The starting design is a 125-residue nanobody, modelled against the MJ1316 RNA cyclic group end recognition domain-containing protein from unclassified Euryarchaeota.

Target sequence, possibly one domain of the protein: MRGTMRRTAREVLNGLRWGGEDRLPLATLWYRDRARPEGVRVIRGSEITGLERRYFTTVSGRLPYYKIERIECAGEVVFDR

Starting nanobody: QVQLQESGGGLVQPGGSLRLSCAASGLTFRIIESGWFRQAPGKEREFVAMIYWNNGDIDYADSVKGRFTISRDNGKNTVYLQMDSLKPEDTAVYYCAAQAIDKSSGVPHVSRPSWGQGTQVTVSS

Numbering runs sequentially along each chain, without an antibody scheme. Every structure and effect described here comes from computational prediction, not measurement.

The binder surrounds the target's helical Trp18 with Glu33 of CDR1, Met50 of CDR2, Ala97, Gln99 and Pro113 of CDR3, and framework residues Phe37 and Trp115. CDR2 also meets target Arg10 and the stretch from Leu51 to Arg53, while CDR3 reaches target Thr49. Each round alters the working design, the best so far, and is judged against it. Substitutions carry forward only where stated.

## Round 1: positions 55 and 97

What does Asn55→Asp/Ala97→Ile do?

Prediction: It is expected to hurt badly. Binder Asn55 hydrogen-bonds to target Glu52, and Ala97 rests against target Trp18. The variant cannot be placed reliably. Aspartate may repel the glutamate, or isoleucine may crowd the tryptophan.

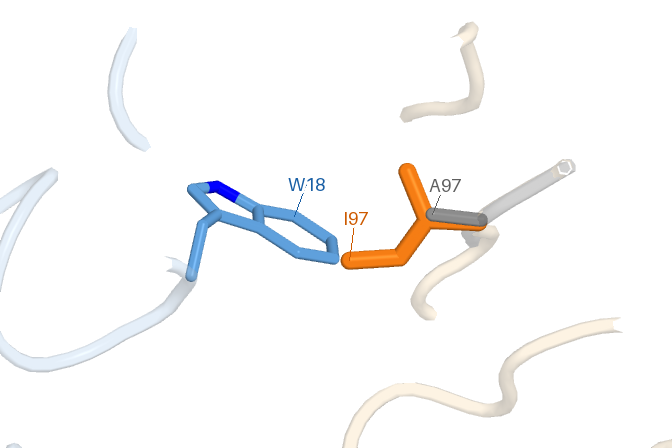
Ala97→Ile overlaid on the earlier pose beside target Trp18, with the old side chain gray, the new one orange and the target blue. Only one of the repeated predictions is pictured each time, with dashes for its possible hydrogen bonds; the description keeps to bonds found in a majority of the models.

## Round 2: positions 55 and 108

How does Asn55→Pro/Pro108→Leu fare?

Prediction: This pair is expected to hurt. Proline lacks asparagine's amide and gives up the hydrogen bond to target Glu52. In CDR3, Leu108 gains contact with target Val59, and elsewhere binder Asp57 forms a salt bridge with target Arg53, but these gains apparently fall short.

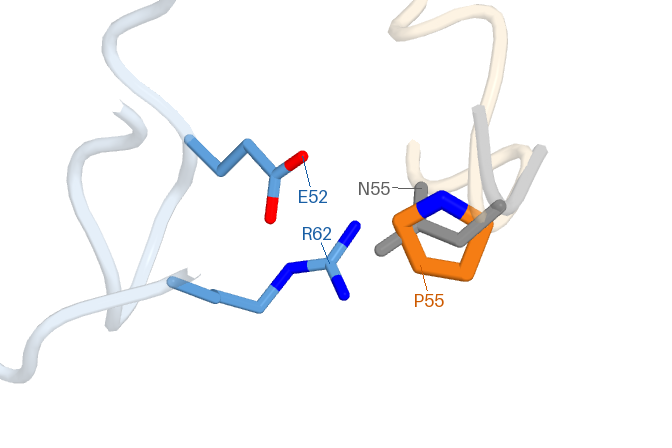
Asn55→Pro with target Glu52 and Arg62.

## Round 3: positions 32 and 52

What follows from Ile32→Leu/Tyr52→His?

Prediction: Together they are expected to hurt greatly. Binder Ile32 only grazes target Thr49 and Gly50, whereas Tyr52 lies against target Leu51 and Glu52 and hydrogen-bonds to Arg10 and the Leu51 backbone. No dependable complex emerges. The smaller, more polar histidine may cover that patch poorly.

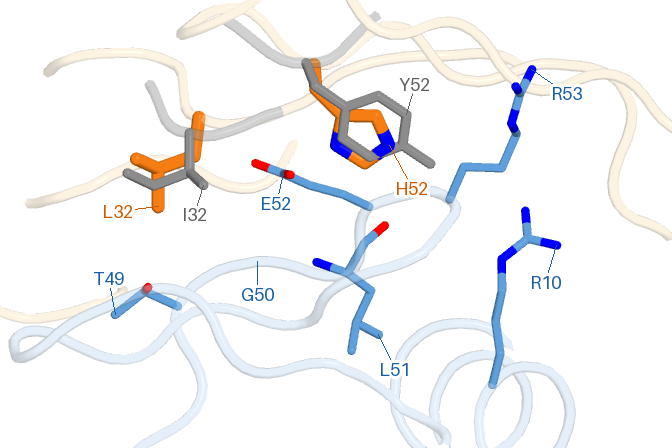
Tyr52→His/Ile32→Leu with target Arg10 and Thr49 through Arg53.

## Round 4: positions 55 and 98

What about Asn55→Tyr/Ala98→Arg?

Prediction: The change is expected to hurt considerably. Position 55 trades its hydrogen bond to target Glu52 for contact with Arg62, and binder Glu33 loses contact with target Gly50. Arg98, like the alanine, only brushes target Trp18, adding bulk and charge without an evident partner.

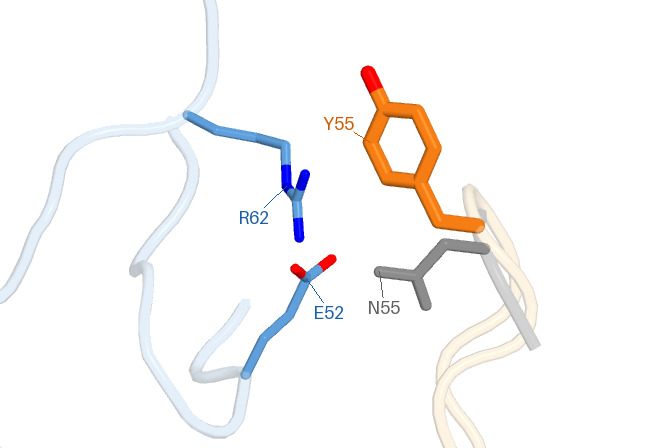
Asn55→Tyr beside target Glu52 and Arg62.

## Round 5: positions 52 and 113

How does the design respond to Tyr52→Leu/Pro113→Lys?

Prediction: These substitutions are expected to hurt severely. Leucine removes the ring beside target Leu51, while lysine replaces a proline nestled against target Arg17, Trp18 and Asp22. The variant's placement is uncertain, and either loss could be responsible.

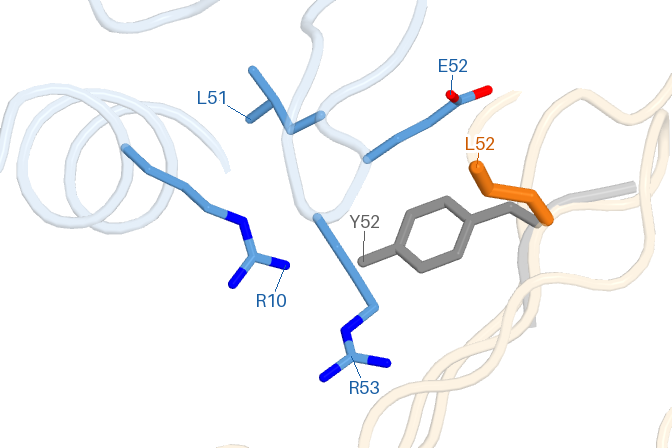
Tyr52→Leu overlaid on the earlier pose, with target Arg10, Leu51, Glu52 and Arg53.

## Round 6: position 101

What is the effect of Ile101→Val?

Prediction: It is expected to hurt a great deal. Ile101 in CDR3 leans on target Thr49, but valine keeps no consistent target contact. Being one carbon smaller, it probably cannot reach the strand.

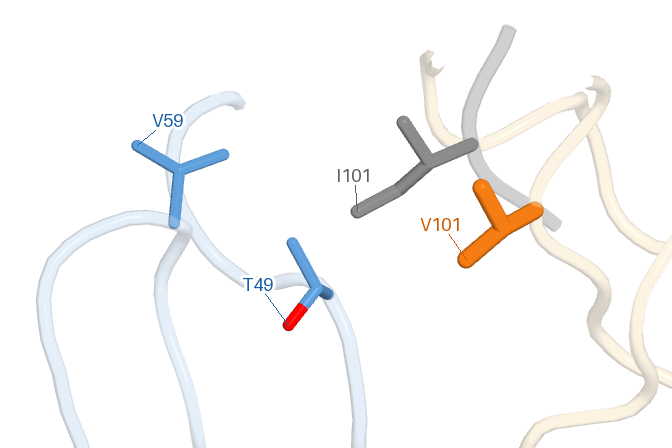
Ile101→Val with target Thr49 and Val59.

## Round 7: positions 33 and 59

What happens with Glu33→Leu/Asp59→Trp?

Prediction: The pair is expected to hurt sharply. Binder Glu33 contacts target Trp18 and Gly50 and hydrogen-bonds to the Leu51 backbone. Binder Asp59 forms a salt bridge with target Arg10 and touches Arg53. The hydrophobic replacements cannot reproduce those polar bonds, which may explain why no clear arrangement emerges.

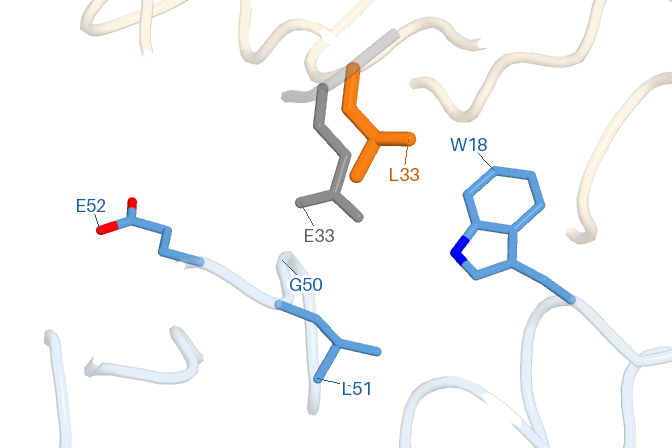
Glu33→Leu with target Trp18, Gly50, Leu51 and Glu52.

## Round 8: positions 101 and 103

How does Ile101→Lys/Lys103→Ser turn out?

Prediction: Moving this CDR3 charge is expected to hurt badly. The variant has no trustworthy placement. Binder Lys103 has no regular target partner to lose, so replacing the nonpolar Ile101 beside target Thr49 seems the likelier cause.

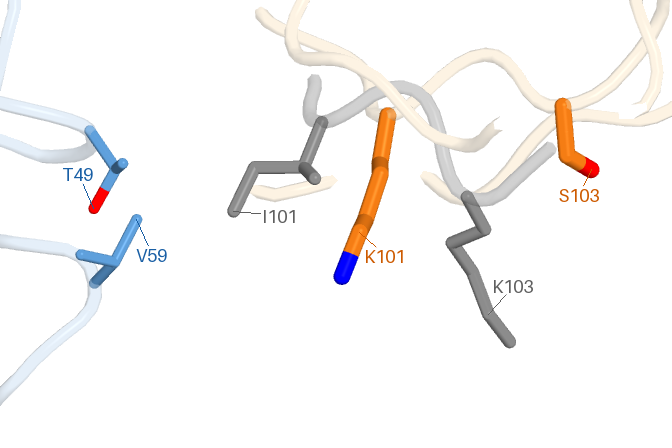
Ile101→Lys/Lys103→Ser with target Thr49 and Val59.

## Round 9: positions 52 and 58

What comes of Tyr52→Leu/Ile58→Val?

Prediction: This CDR2 pair is expected to hurt greatly. Binder Ile58 only skims target Arg53, while Tyr52 engages target Arg10, Leu51 and Glu52. Both variants carrying Leu52 lack a reliable fit, casting suspicion on the leucine, though neither isolates it.

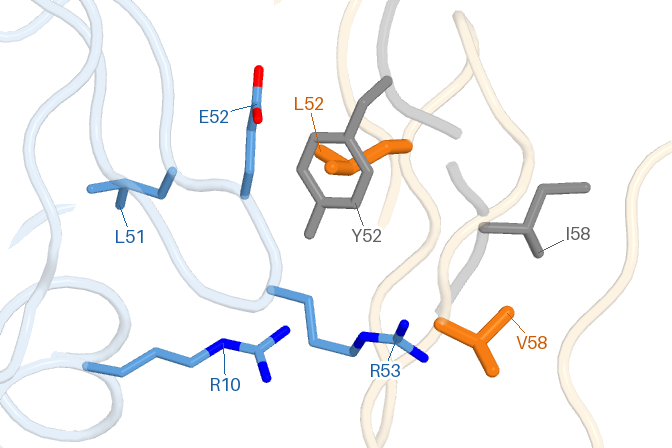
Tyr52→Leu/Ile58→Val with target Arg10 and Leu51 through Arg53.

## Round 10: position 52

What does Tyr52→Phe do?

Prediction: It is expected to help, and it enters the working design. Phenylalanine stays against target Leu51 and Glu52 but loses the hydrogen bonds to Arg10 and the Leu51 backbone. The ring seems to be what matters; the hydroxyl's bonding may not repay the cost of removing it from water.

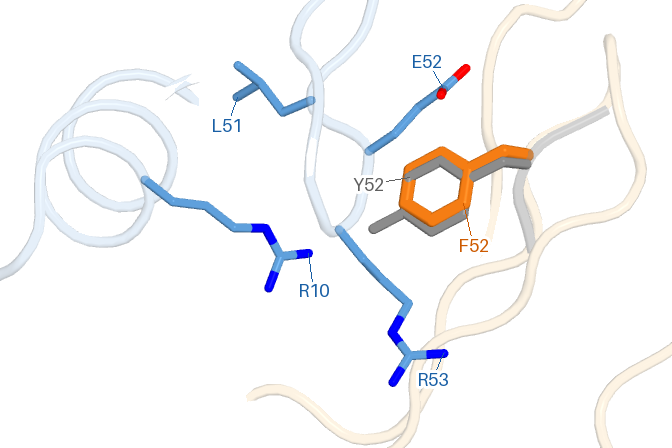
Tyr52→Phe with target Arg10 and Leu51 through Arg53.

## Round 11: positions 52 and 58

How does Phe52→Asn/Ile58→Leu compare?

Prediction: The combination is expected to hurt severely. The complex becomes uncertain, plausibly because a small amide cannot replace the ring against target Leu51 and Glu52. Binder Ile58 has only a marginal contact with target Arg53 at stake.

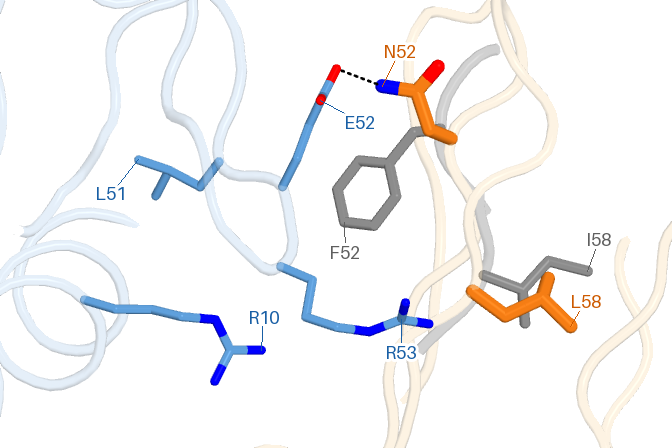
Phe52→Asn/Ile58→Leu with target Arg10 and Leu51 through Arg53.

## Round 12: position 99

What about Gln99→Arg?

Prediction: This substitution alone is expected to hurt badly. Gln99 in CDR3 sits against target Trp18, and with arginine the binder cannot be positioned with confidence. The longer, positive side chain may be unwelcome near target Arg17.

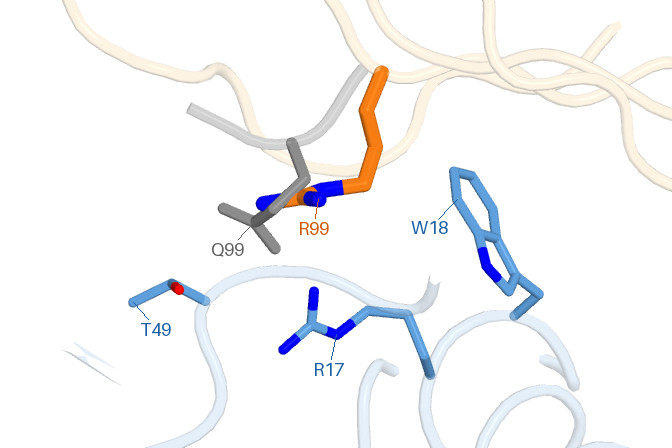
Gln99→Arg with target Arg17, Trp18 and Thr49.

## Round 13: positions 112 and 113

What follows from Arg112→Glu/Pro113→Ile?

Prediction: Together they are expected to hurt heavily. Binder Arg112 only grazes target Glu21, but Pro113 fits against target Arg17, Trp18 and Asp22. No convincing pose remains, perhaps because proline both fills that spot and shapes CDR3. The added negative charge near two target acids could also contribute.

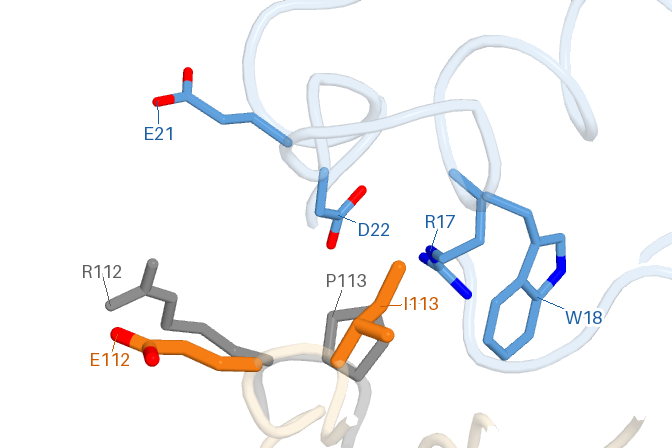
Pro113→Ile/Arg112→Glu with target Arg17, Trp18, Glu21 and Asp22.

## Round 14: positions 58 and 112

What happens with Ile58→Val/Arg112→Ser?

Prediction: The pair is expected to help, and both substitutions carry forward. Val58 makes a backbone hydrogen bond to target Arg53, while Ser112 lightly touches target Asp22. Binder Gln99 gains contact with target Arg17, although Asn55 loses its bond to target Glu52. Smaller side chains may let the binder settle differently, but neither can take sole credit. Val58's presence here further implicates Leu52 in round 9.

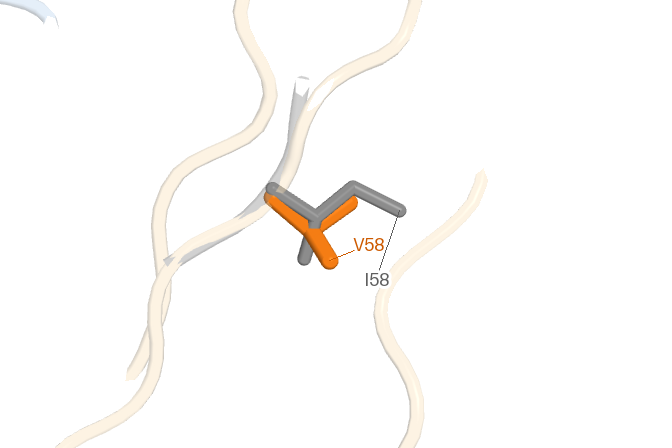
Ile58→Val, with no target residue close enough to be drawn.

## Round 15: positions 52 and 97

How does Phe52→Trp/Ala97→Trp fare?

Prediction: Two tryptophans are expected to hurt greatly. Binder Phe52 already meets target Leu51 and Glu52, and little Ala97 already reaches target Trp18. Overfilling either site could explain why the variant finds no dependable fit.

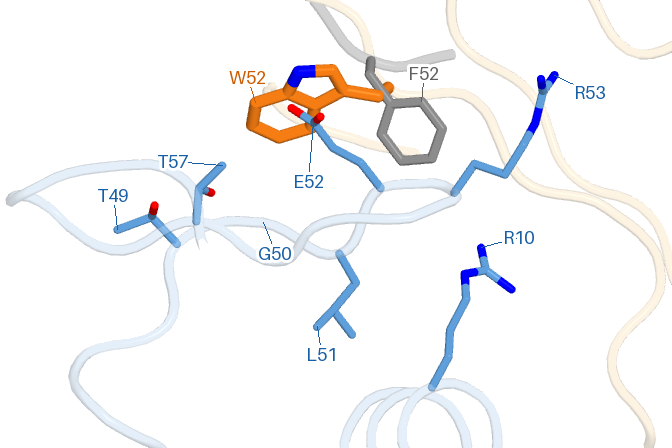
Phe52→Trp with target Arg10, Thr49 through Arg53, and Thr57.

## Round 16: positions 55 and 59

What comes of Asn55→Glu/Asp59→Gly?

Prediction: It is expected to hurt severely, leaving the pose in doubt. Glycine removes the side chain that pairs with target Arg10 and lies against Arg53. Binder Asn55 now only brushes target Glu52 and Arg62, but a glutamate there might repel Glu52.

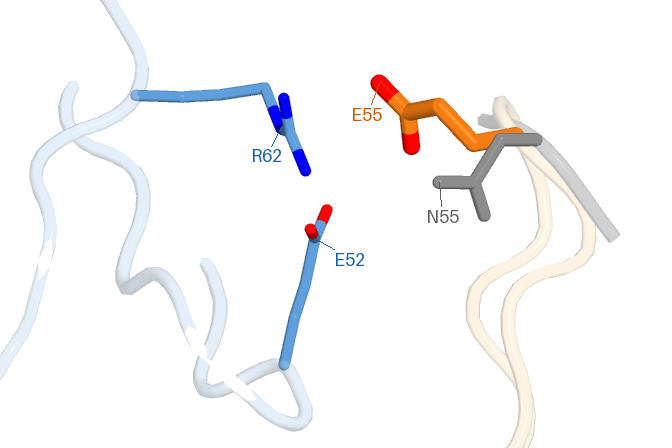
Asn55→Glu beside target Glu52 and Arg62.

## Round 17: positions 54 and 100

What is the effect of Asn54→Arg/Ala100→Gly?

Prediction: These substitutions are expected to help, and the working design takes both. In CDR2, a hydrogen bond to target Glu52 becomes a salt bridge, and Arg54 also lies against target Arg62 despite their like charges. Position 100 has no steady target contact before or after, but glycine may let CDR3 adjust: binder Val110 gains contact with target Ile48, and Ser112 hydrogen-bonds to target Asp22. Meanwhile, binder Glu33 loses contact with target Gly50, and Gln99 loses a hydrogen bond to target Arg17. Each substitution's share is unknown.

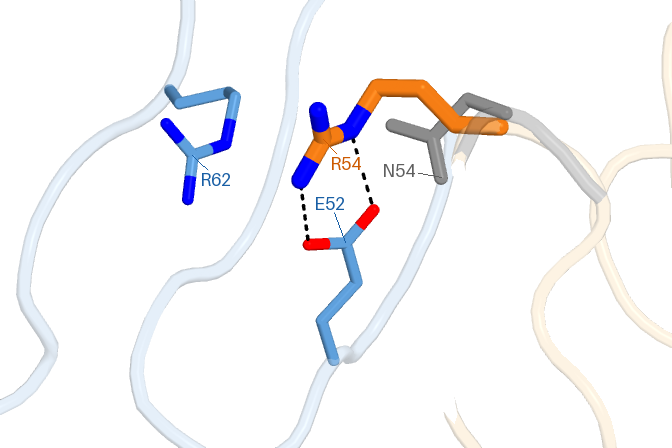
Asn54→Arg beside target Glu52 and Arg62.

## Round 18: positions 58 and 99

How does Val58→Ala/Gln99→Arg turn out?

Prediction: The change is expected to hurt badly. Ala58 loses the backbone bond to target Arg53. Arg99 keeps contact with target Arg17 and Trp18 and bonds to the Thr49 backbone, but brings positive charge near Arg17, consistent with repulsion in round 12. Binder Glu33 also loses its bond to target Leu51, and Val110 its contact with target Ile48.

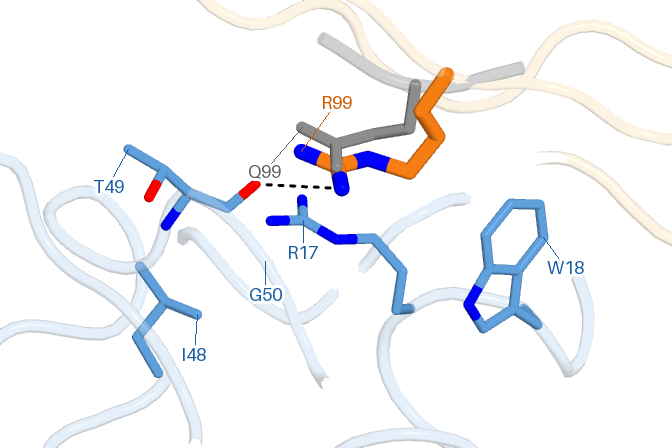
Gln99→Arg with target Arg17, Trp18 and Ile48 through Gly50.

## Round 19: positions 112 and 113

What does Ser112→Lys/Pro113→Asp do?

Prediction: This pair is expected to hurt a great deal. It removes both the serine bonded to target Asp22 and the proline against target Arg17, Trp18 and Asp22. Although opposite charges are available nearby, no reliable complex forms in the model, suggesting that compact shape matters more here.

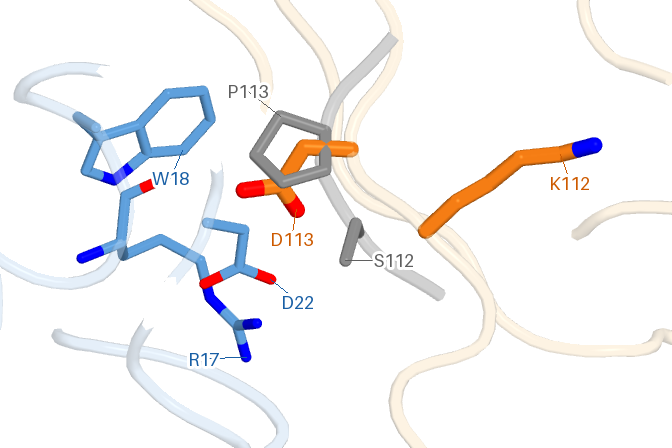
Pro113→Asp/Ser112→Lys overlaid on the earlier pose, with target Arg17, Trp18 and Asp22.

## The resulting design

The best design comes from round 17 and carries Tyr52→Phe/Asn54→Arg/Ile58→Val/Ala100→Gly/Arg112→Ser. It is predicted to be far better than the start, with a confidently modelled interface.

Final sequence: QVQLQESGGGLVQPGGSLRLSCAASGLTFRIIESGWFRQAPGKEREFVAMIFWRNGDVDYADSVKGRFTISRDNGKNTVYLQMDSLKPEDTAVYYCAAQGIDKSSGVPHVSSPSWGQGTQVTVSS

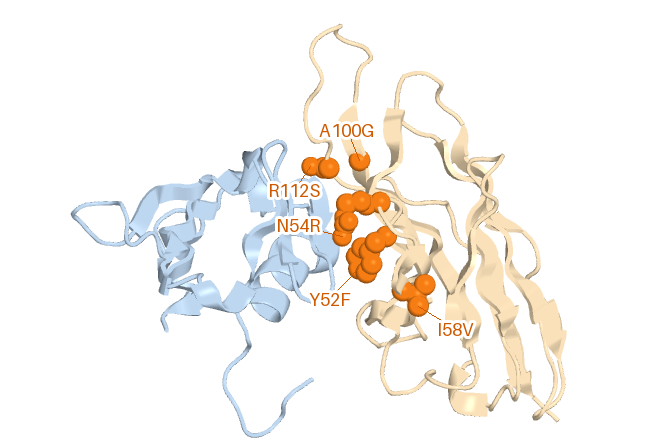
The whole final complex, with the target pale blue, the binder pale orange and side chains that differ from the start as orange spheres.

## What does this target want from a binder?

The predictions favor enclosing target Trp18 with binder Glu33, Phe37, Met50, Ala97, Gln99, Pro113 and Trp115. They support neutral glutamine over arginine at 99, and isoleucine over valine at nearby 101. A small residue at 97 and proline at 113 also look preferable, though that evidence comes from paired substitutions.

Along target Leu51 to Arg53, they favor phenylalanine at binder position 52, surrounded by polar partners: Glu33 for the target's Leu51 backbone, Arg54 for its Glu52, Asp57 and the Val58 backbone for its Arg53, and Asp59 for its Arg10. In CDR3, small Ser112 suits target Asp22 in a loop that also carries Gly100.

The predictions argue against non-aromatic residues at 52, bulk at 97, positive charge at 99, acids at 55, and giving up Glu33, Asp59 or Pro113.